# Cyclic Nucleotide-Binding Domain Minibinder: Mutations at the Interface, Question by Question

What is the target? It is a cyclic nucleotide-binding domain-containing protein from Alphaproteobacteria, and the sequence shown may be one domain of it. Domains of this family typically sense small signalling molecules such as cyclic AMP.

Target sequence: MVQNNEILTLLKTELVDQLGTKGVDLFNQLNVSDWGAFFRIGERLLFEQNSVILHAGRRGEAIYFLTQGQVRVEQNNNQETVQLAQLESGCIFGEMAFLDGEQVSADVIADSHVEVIQVAYRDLEKLIEEDDAFSCHFYQSLAVTLSRRLRATNKIISQLN

What is the binder? It is a 63-residue minibinder, and this design is the first parent.

Starting design: MAPRSVTPEEVARSRPFRLALEAYERGDKEAVRRLVGGRKYRSALERLLFYVVMIEEAERRLQ

Modelled complex:
Amino acid sequence: MVQNNEILTLLKTELVDQLGTKGVDLFNQLNVSDWGAFFRIGERLLFEQNSVILHAGRRGEAIYFLTQGQVRVEQNNNQETVQLAQLESGCIFGEMAFLDGEQVSADVIADSHVEVIQVAYRDLEKLIEEDDAFSCHFYQSLAVTLSRRLRATNKIISQLN
Amino acid sequence: MAPRSVTPEEVARSRPFRLALEAYERGDKEAVRRLVGGRKYRSALERLLFYVVMIEEAERRLQ
């Protein structure tokens, strides 16, 4: 007989493996109840490769949690497309326009067959207003995620110098 | 209109979940692995919710 702690560890390990190493960012500060609340207000959407999920310059209206597949983040100018990032399952996007109220800063495009959970800002704002613990954990998770993304960007910049 | 997502409550009421929780309670690691990890899910969201709700219930019962 294996102890129940070992089985709980197995389940947590498999959840992390499903989300990938980067996917634990949002999970890191949310407890299981918080995840339930987030997914309950979300809608499942599917995108085919090369579909544009977020268009740079448009008003942000939702945050997205990537449950399967990959997306690329691109910025376009006249004749040049620059890939700023590639995001895998377990990552979020659309969070910057939620946090700062600015327009979407870059295109987000399906780089494979993609499944996301879409949470409209208005529904997210309601959850945040109604559940103080969720609010705290959610904003802390975003802060950690943005901190990690900034460190990754700084590492790339230092390597170019 | 987008299709309705599966809910945590629907997962918790399901027979596959009940069987997995019973296997957890008796300490049967291989049964849990088969019933949760080896199960076919209709979507990545369903699988994610199954794990999340299962972990929550398992943690509650250890407390």
């Amino acid at each position: 007989m294996v102890q129940n702690n070992e089985i709980l560890t197995l389940l947590k390990t498999e959840l992390v493996d499903q989300l990938g190493t980067k996917g634990v960012d949002l999970f890191n500060q949310l407890n299981v109840s918080d995840w339930g609340a987030f997914f309950r207000i979300g809608e499942r959407l599917l995108f085919e490769q090369n579909s544009v999920i977020l268009h740079a310059g448009r008003r942000g209206e939702a945050i997205y949690f990537l449950t399967q597949g990959q997306v690329r983040v691109e910025q376009n100018n006249n004749q040049e497309t620059v890939q700023l990032a590639q995001l895998e399952s377990g990552c979020i996007f659309g969070e910057m326009a939620f946090l700062d109220g600015e327009q979407v800063s870059a295109d987000v495009i399906a780089d494979s067959h993609v499944e996301v959970i879409q949470v409209a800002y208005r529904d997210l704002e309601k959850l945040i207003e109604e559940d103080d613990a969720f609010s705290c954990h959610f904003y802390q998770s975003l802060a950690v995620t943005l901190s990690r993304r900034l460190r990754a960007t700084n590492k790339i910049i230092s390597q170019l110098n | 209109m987008a299709p309705r997502s599966v809910t945590p409550e629907e997962v918790a009421r399901s027979r596959p979940f009940r069987l997995a929780l019973e296997a957890y309670e008796r300490g049967d690691k291989e049964a849990v692995r088969r019933l949760v990890g080896g199960r076919k899910y209709r979507s990545a969201l369903e699988r994610l919710l199954f794990y999340v709700v299962m972990i929550e219930e398992a943690e509650r019962r250890l407390q």

Where does the binder sit? On the target, it covers helices that offer greasy residues (Ile7, Leu8, Leu11, Leu15, Val32, Phe39) beside charged ones (Lys12, Glu14, Arg40), plus strands and a loop around Glu43, Arg44 and Glu115. The binder's helix 4 supplies most contacts, helped by helices 1 to 3 and the loop at its start.

How are mutants judged? Structures and outcomes alike are computed, not measured: each mutation's effect is inferred from how a structure prediction model rates the interface. A mutant predicted to improve on the parent becomes the next parent.

## G27R

Characterise the effect of G27R, in a binder loop, on binding to the target.

Result: Predicted binding is essentially unaltered, and the parent stays. Gly27 only grazes the target's Asn4 and Ile7, and Arg27 does the same. The longer, charged side chain probably finds no partner at this edge.

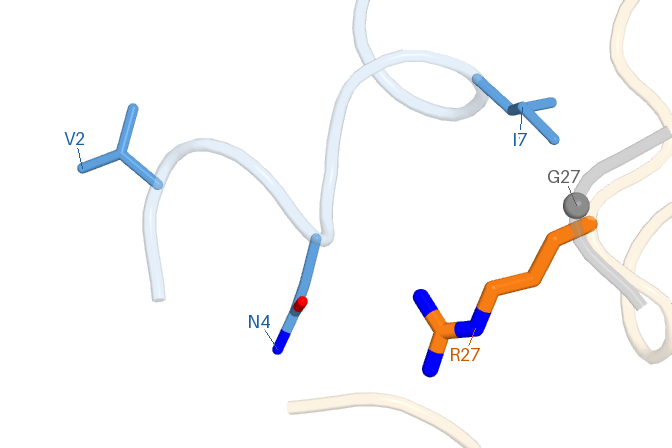
Close-up of G27R, with the old side chain in gray, the new one in orange and target residues Val2, Asn4 and Ile7 in blue. Here and below, any dashes link polar atoms that lie close in one sampled model; a bond that most other predictions lack is treated as absent in the text.

## R47N+I55W

Does R47N+I55W, a pair on binder helix 4, do anything to binding at all?

Result: Yes, it is predicted to weaken it greatly, so the parent stays. In the parent, Arg47 lies against the target's Gln18, while Ile55 nestles among Leu11, Lys12, Leu15 and Val32. The mutant is not placed reliably, so its contacts cannot be read. Tryptophan may be too large for Ile55's place, but the two mutations are not separated.

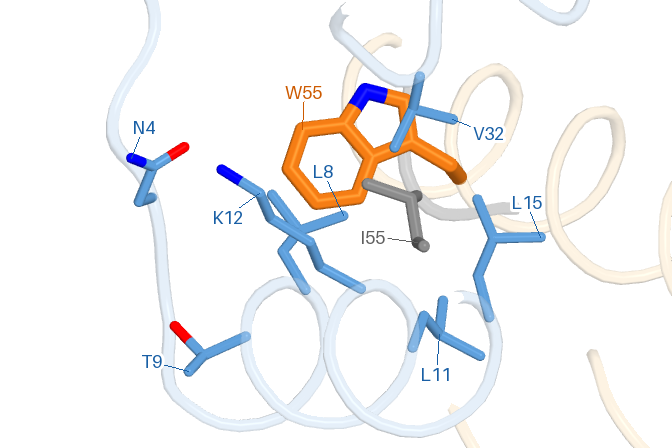
Close-up of I55W near target residues Leu8, Leu11, Lys12, Leu15 and Val32.

## A2R

Does A2R, in the loop at the binder's start, hurt the binder's binding?

Result: No, it is predicted to help, and A2R joins the parent. Ala2 touches only the target's Glu43; Arg2 touches Glu43 and Leu45, and the binder's Pro3 now rests on the target's Arg44. Binder Glu9 loses its salt bridge with Arg40, yet the balance is favourable, perhaps because a positive side chain suits the negative Glu43.

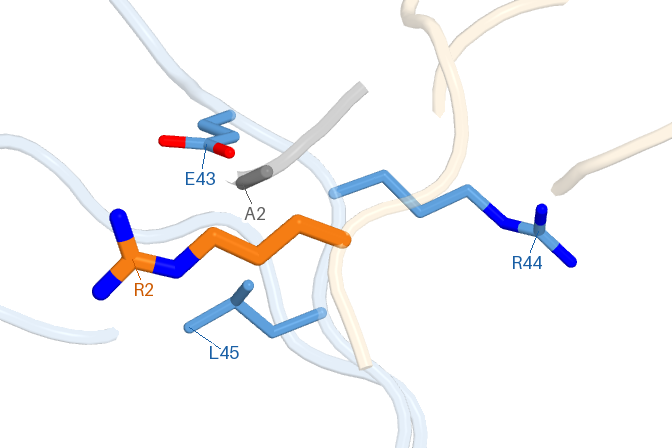
Close-up of A2R beside target residues Glu43, Arg44 and Leu45.

## V36L+L48N+E56A+E59R

I need a binder at least as good as the parent. Does V36L+L48N+E56A+E59R, with one mutation on helix 3 and three on helix 4, clear that bar?

Result: No, it is predicted to fall far short, and the parent stays. The parent's Val36 meets the target's Leu11, Leu48 covers Phe39, and Glu56 and Glu59 form salt bridges with Arg40 and Lys12. The mutant has no trustworthy placement to compare. E59R would put a positive charge near Lys12, a plausible cost, though no single mutation can be blamed.

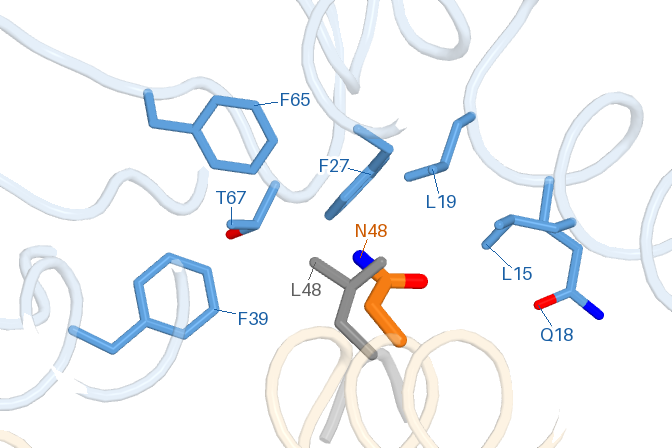
Close-up of L48N near target residues Leu15, Gln18, Leu19, Phe39 and Thr67.

## A44R

Can I order A44R, at the start of binder helix 4, without worrying about losing binding?

Result: No, predicted binding drops, and the parent stays. Ala44 rests on the target's Thr67 and its backbone hydrogen-bonds to Glu115. Arg44 keeps Thr67 and its side chain hydrogen-bonds to the backbone of Gln18 and Thr67, but the bond to Glu115 goes. So do binder contacts from Arg2 to Glu43 and from Val52 to Val32. These losses may outweigh the new bonds.

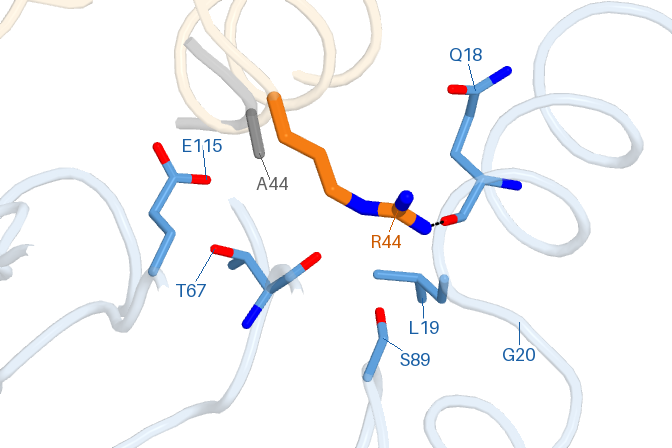
Close-up of A44R near target residues Gln18, Thr67 and Glu115.

## M1H+S5L+Y24F+L48Y

Characterise the effect of M1H+S5L+Y24F+L48Y, spanning the binder's first loop, helix 2 and helix 4, on binding to the target.

Result: Predicted binding suffers, and the parent stays. Leu5 loses the hydrogen bond that Ser5's side chain makes to the backbone of the target's Arg44, and His1 finds no steady contact. Phe24 keeps Tyr24's contacts with Asn4 and Ile7. Tyr48 reaches Leu15, Leu19, Trp35 and Phe39, and bonds to Trp35. The lost polar contact in the loop may matter, but four mutations share the outcome.

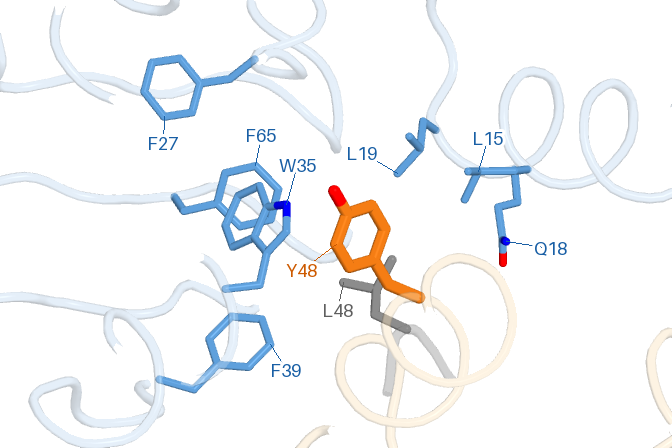
Close-up of L48Y near target residues Leu15, Leu19, Trp35 and Phe39.

## P3Y+L48F+V52H+I55F

Does P3Y+L48F+V52H+I55F, one loop mutation and three on helix 4, do anything to binding at all?

Result: Yes, it is predicted to weaken it greatly, and the parent stays. Pro3 rests on the target's Arg44, while Leu48, Val52 and Ile55 fill the greasy surface around Leu11, Leu15, Val32 and Phe39. The mutant's position is too uncertain to show what replaces this. Polar histidine is a doubtful fit there, but its share is unknown.

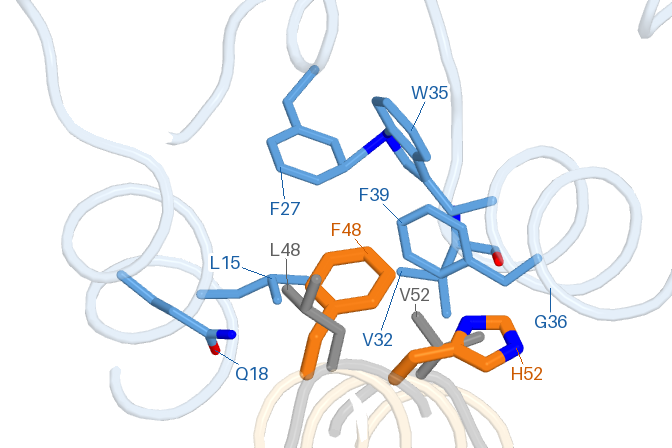
Close-up of L48F and V52H near target residues Leu15, Val32, Trp35, Gly36 and Phe39.

## M1S+P3E

Does M1S+P3E, in the binder's first loop, hurt the binder's binding?

Result: No, it is predicted to help, and both mutations join A2R in the parent. Met1 merely skims the target's Arg44, Leu45 and Leu46, whereas Ser1 forms a backbone-to-backbone hydrogen bond with Leu46. Pro3 rests on Arg44; Glu3 makes a salt bridge with it. Opposite charges plausibly help here, though the pair is not separated.

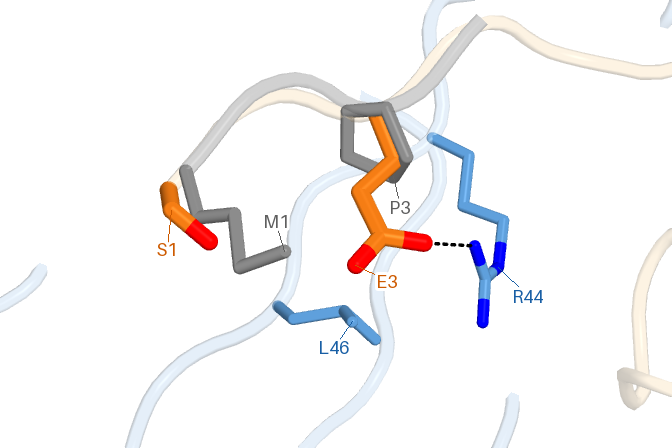
Close-up of P3E and M1S beside target residues Arg44 and Leu46.

## A44R+V52I

I need a binder at least as good as the parent. Does A44R+V52I, both on helix 4, clear that bar?

Result: No, it is predicted to fall short, and the parent stays. As in the earlier A44R mutant, Arg44's side chain bonds to the backbone of the target's Gln18 and Thr67 while the backbone bond to Glu115 disappears. Ile52 keeps Val52's contacts with Leu15, Val32 and Phe39 and adds Trp35. A44R alone also scored worse, so it may be responsible; V52I's own effect stays hidden.

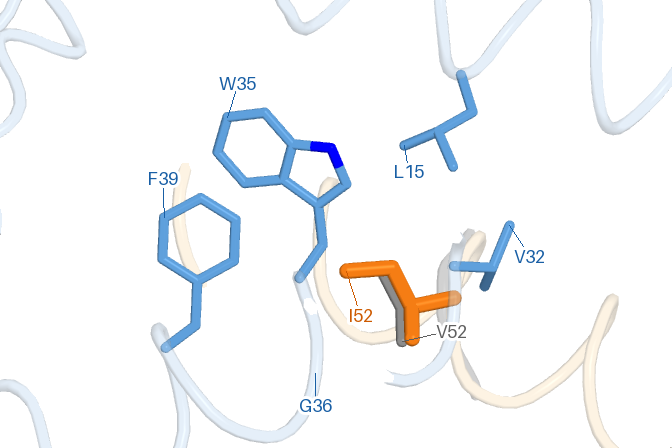
Close-up of V52I near target residues Leu15, Val32, Trp35, Gly36 and Phe39.

## Y24F

Can I order Y24F, on binder helix 2, without worrying about losing binding?

Result: No, predicted binding likely drops, and the parent stays. Tyr24 and Phe24 both lie against the target's Asn4 and Ile7, and Phe24 even shows a backbone hydrogen bond to Asn4. The contacts do not explain the decline.

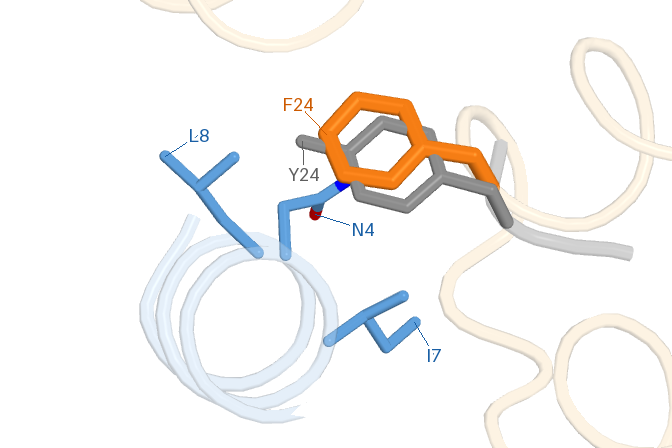
Close-up of Y24F beside target residues Asn4, Ile7 and Leu8.

## E59S

Characterise the effect of E59S, on binder helix 4, on binding to the target.

Result: Predicted binding suffers greatly, and the parent stays. Glu59 makes a salt bridge with the target's Lys12 and lies against Leu8; Ser59 only brushes Leu8. With a single mutation, the lost charge pairing is a reasonable suspect, although Val52 also loses Phe39 and Ala44's backbone bond moves from Glu115 to Gln18.

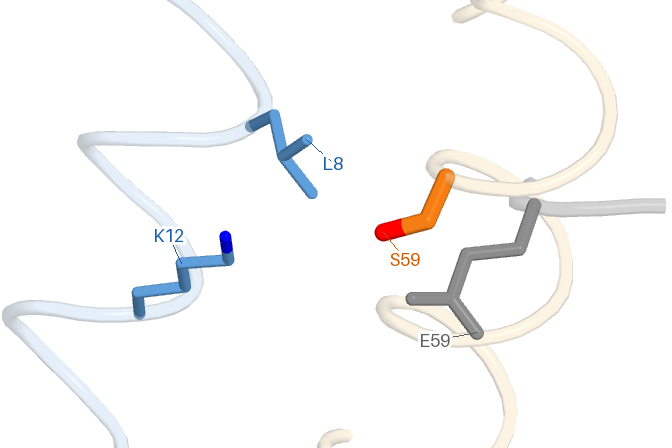
Close-up of E59S beside target residues Leu8 and Lys12.

## V6P+P8A+E25D+L45A

Does V6P+P8A+E25D+L45A, spread over the first loop and helices 1, 2 and 4, do anything to binding at all?

Result: Yes, it is predicted to weaken it greatly, and the parent stays. Position 6 has no steady contact before or after, Ala8 still meets the target's Arg40, and Asp25 grazes Asn4 as Glu25 did. The visible loss is at position 45: Leu45 covers Phe39, Arg44 and Ile117, while the smaller Ala45 keeps only Ile117 and the backbone bond to Glu115. That makes L45A a suspect, not a proven cause.

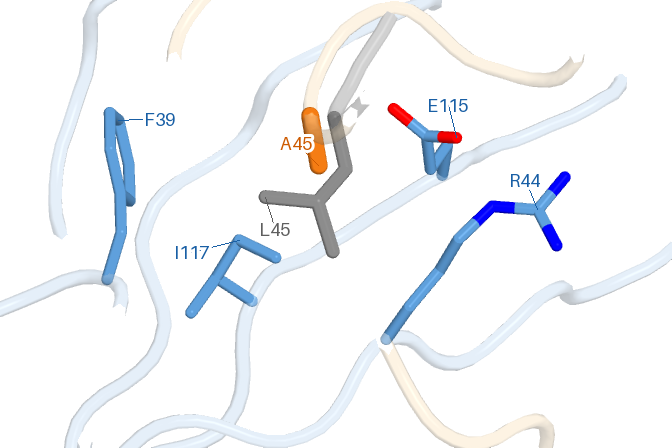
Close-up of L45A near target residues Phe39, Arg44, Glu115 and Ile117.

## S5L

Does S5L, in the binder's first loop, hurt the binder's binding?

Result: Yes, it is predicted to hurt binding greatly, and the parent stays. Ser5 hardly meets the target's Arg44, while Leu5 presses on Gly42, Glu43 and Arg44. More contact does not mean a better score: a greasy side chain may be poorly suited to these charged neighbours.

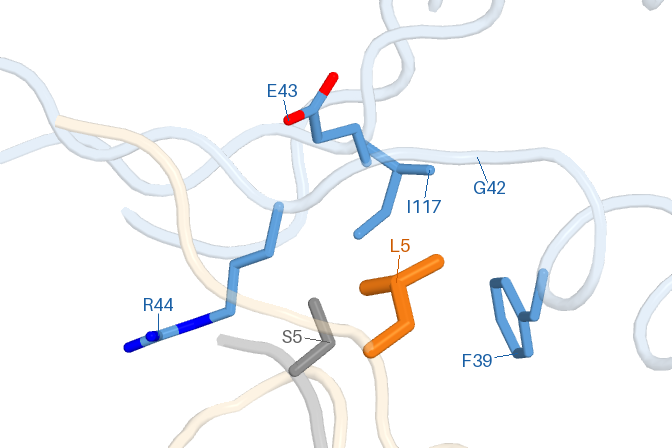
Close-up of S5L near target residues Gly42, Glu43 and Arg44.

## R2E+Y51F+E59Q+L62I

I need a binder at least as good as the parent. Does R2E+Y51F+E59Q+L62I, one loop mutation and three on helix 4, clear that bar?

Result: No, it is predicted to fall far short, and the parent stays. Arg2's salt bridge with the target's Glu43 gives way to two negative charges side by side. Phe51 loses Tyr51's hydrogen bond to Glu14, and Gln59 loses Glu59's salt bridge with Lys12. Ile62 gains Leu8. The lost polar pairings probably cost more than that gain, but their shares are unknown.

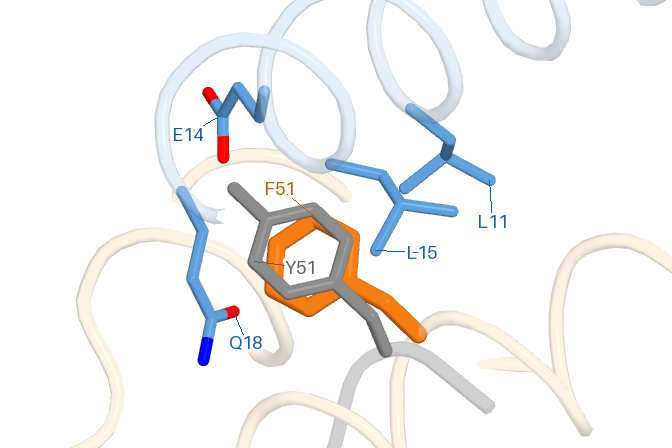
Close-up of Y51F near target residues Leu11, Glu14, Leu15 and Gln18.

## P8D+V32W+Y51W+A58L

Can I order P8D+V32W+Y51W+A58L, on helices 1, 3 and 4, without worrying about losing binding?

Result: No, predicted binding drops greatly, and the parent stays. Asp8 gains a salt bridge with the target's Arg40 and Leu58 settles on Leu8. Trp32 keeps Ile7 and Leu11, but Trp51 loses the hydrogen bond to Glu14. Elsewhere, Lys29 loses Leu10, Val36 loses Leu11 and Leu45 loses its backbone bond to Glu115. The added bulk may disturb neighbouring contacts.

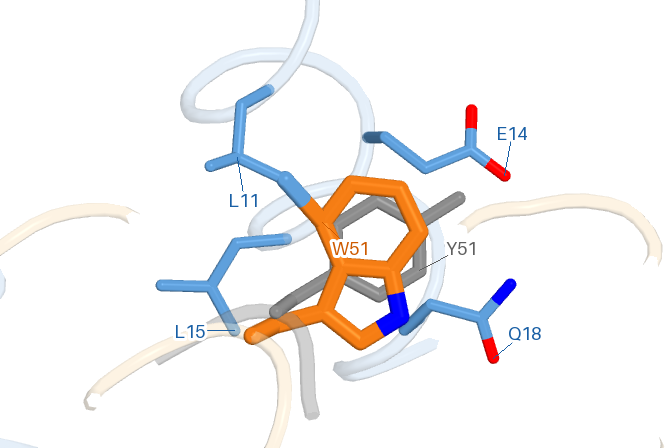
Close-up of Y51W near target residues Leu11, Glu14, Leu15 and Gln18.

## L48R+E59A

Characterise the effect of L48R+E59A, both on helix 4, on binding to the target.

Result: Predicted binding suffers greatly, and the parent stays. Arg48 keeps the target's Phe39 and its side chain bonds to the backbone of Gln18 and Thr67, but contact with Leu19 is lost. Ala59 cannot pair with Lys12. Since E59S alone also scored far worse, losing Glu59 may be a large part of this.

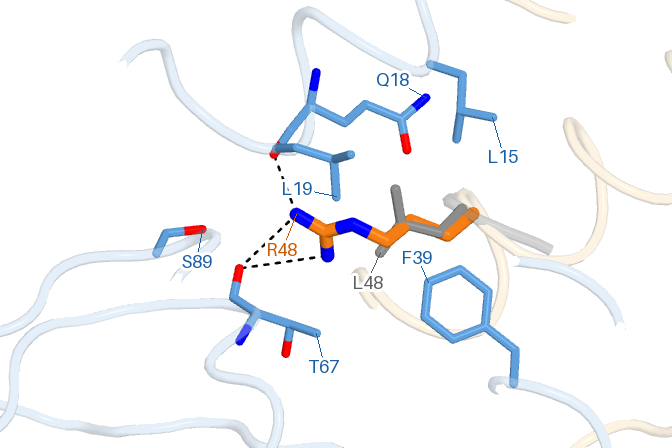
Close-up of L48R near target residues Gln18, Leu19, Phe39 and Thr67.

## P8A+Y24F+A44R+R47K

Does P8A+Y24F+A44R+R47K, on helices 1, 2 and 4, do anything to binding at all?

Result: Yes, it is predicted to strengthen it, and all four mutations join the parent. Ala8 still meets the target's Arg40, Phe24 holds Asn4 and Ile7, and Lys47 keeps Arg47's hydrogen bond to Gln18. Here Arg44 retains the backbone bond to Glu115 that it lost in earlier mutants, which may be why it is tolerated. Y24F and A44R each scored worse alone, so the benefit belongs to the combination.

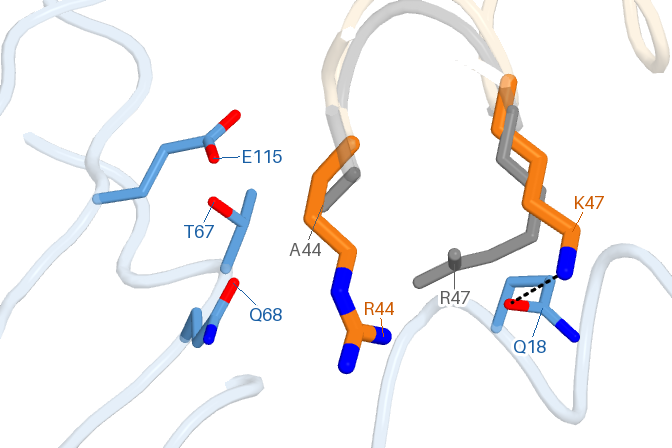
Close-up of A44R and R47K near target residues Gln18, Thr67, Gln68 and Glu115.

## R44A+L62I

Does R44A+L62I, on helix 4, hurt the binder's binding?

Result: No, predicted binding is essentially unchanged, and the parent stays. Ala44 keeps the target's Thr67 and the backbone bond to Glu115 but loses side-chain contact with Glu115. Ile62 adds Asn5 and Leu8 to Leu62's contact with Asn4. The changes may offset each other, or each may matter little.

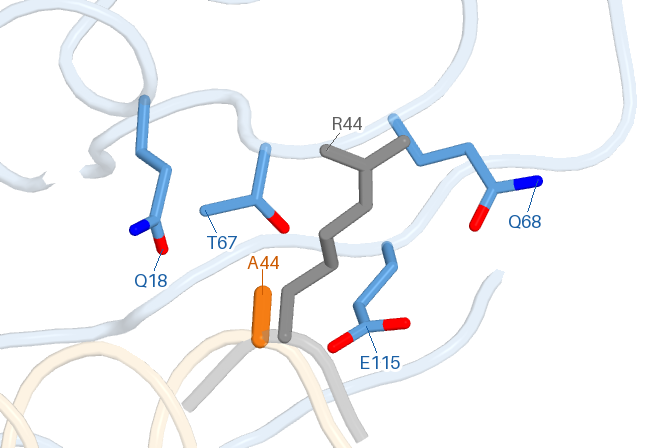
Close-up of R44A near target residues Gln18, Thr67, Gln68 and Glu115.

## The Best Design

Which design leads overall? It is the parent carrying M1S, A2R, P3E, P8A, Y24F, A44R and R47K, predicted to bind far better than the starting design.

Best design: SRERSVTAEEVARSRPFRLALEAFERGDKEAVRRLVGGRKYRSRLEKLLFYVVMIEEAERRLQ

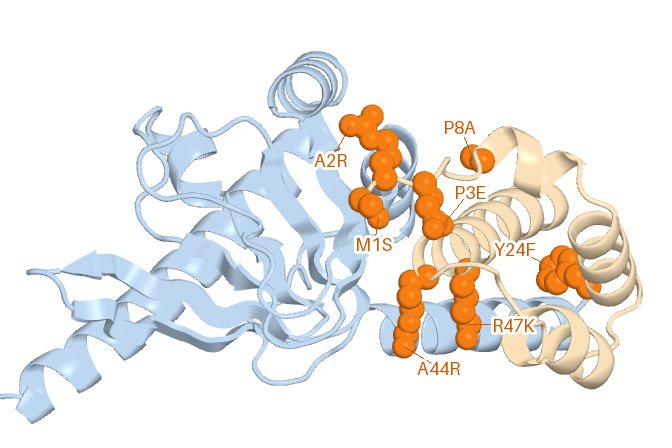
The whole final complex, with the target in pale blue, the binder in pale orange and the side chains that differ from the start as orange spheres.

## What This Target Wants from a Binder

Which positions carry the interface? The predictions favor a first loop whose charges answer the target's: Arg2 facing Glu43 and Glu3 facing Arg44, with Ser1 bonding to Leu46 through its backbone. Position 5 is better left as small, polar serine than made leucine.

What does helix 4 need? Glu59, opposite Lys12, is the clearest requirement: serine alone scores far worse, and mutants with alanine, glutamine or arginine there also fail. Greasy Leu45, Leu48, Val52 and Ile55 cover Phe39, Leu15 and Val32, and Tyr51 adds a hydrogen bond to Glu14. Every mutant altering these five scores worse, but always alongside other mutations, so keeping them is prudent rather than proven. Position 47 accepts arginine or lysine, both able to bond to Gln18.

Where is there freedom, and what should be avoided? Position 27 tolerates arginine. Positions 24 and 44 depend on context, so they are best tested together with their neighbours. The predictions advise against matching charges beside Glu43, losing the partner of Lys12, and judging a mutation by added contact alone.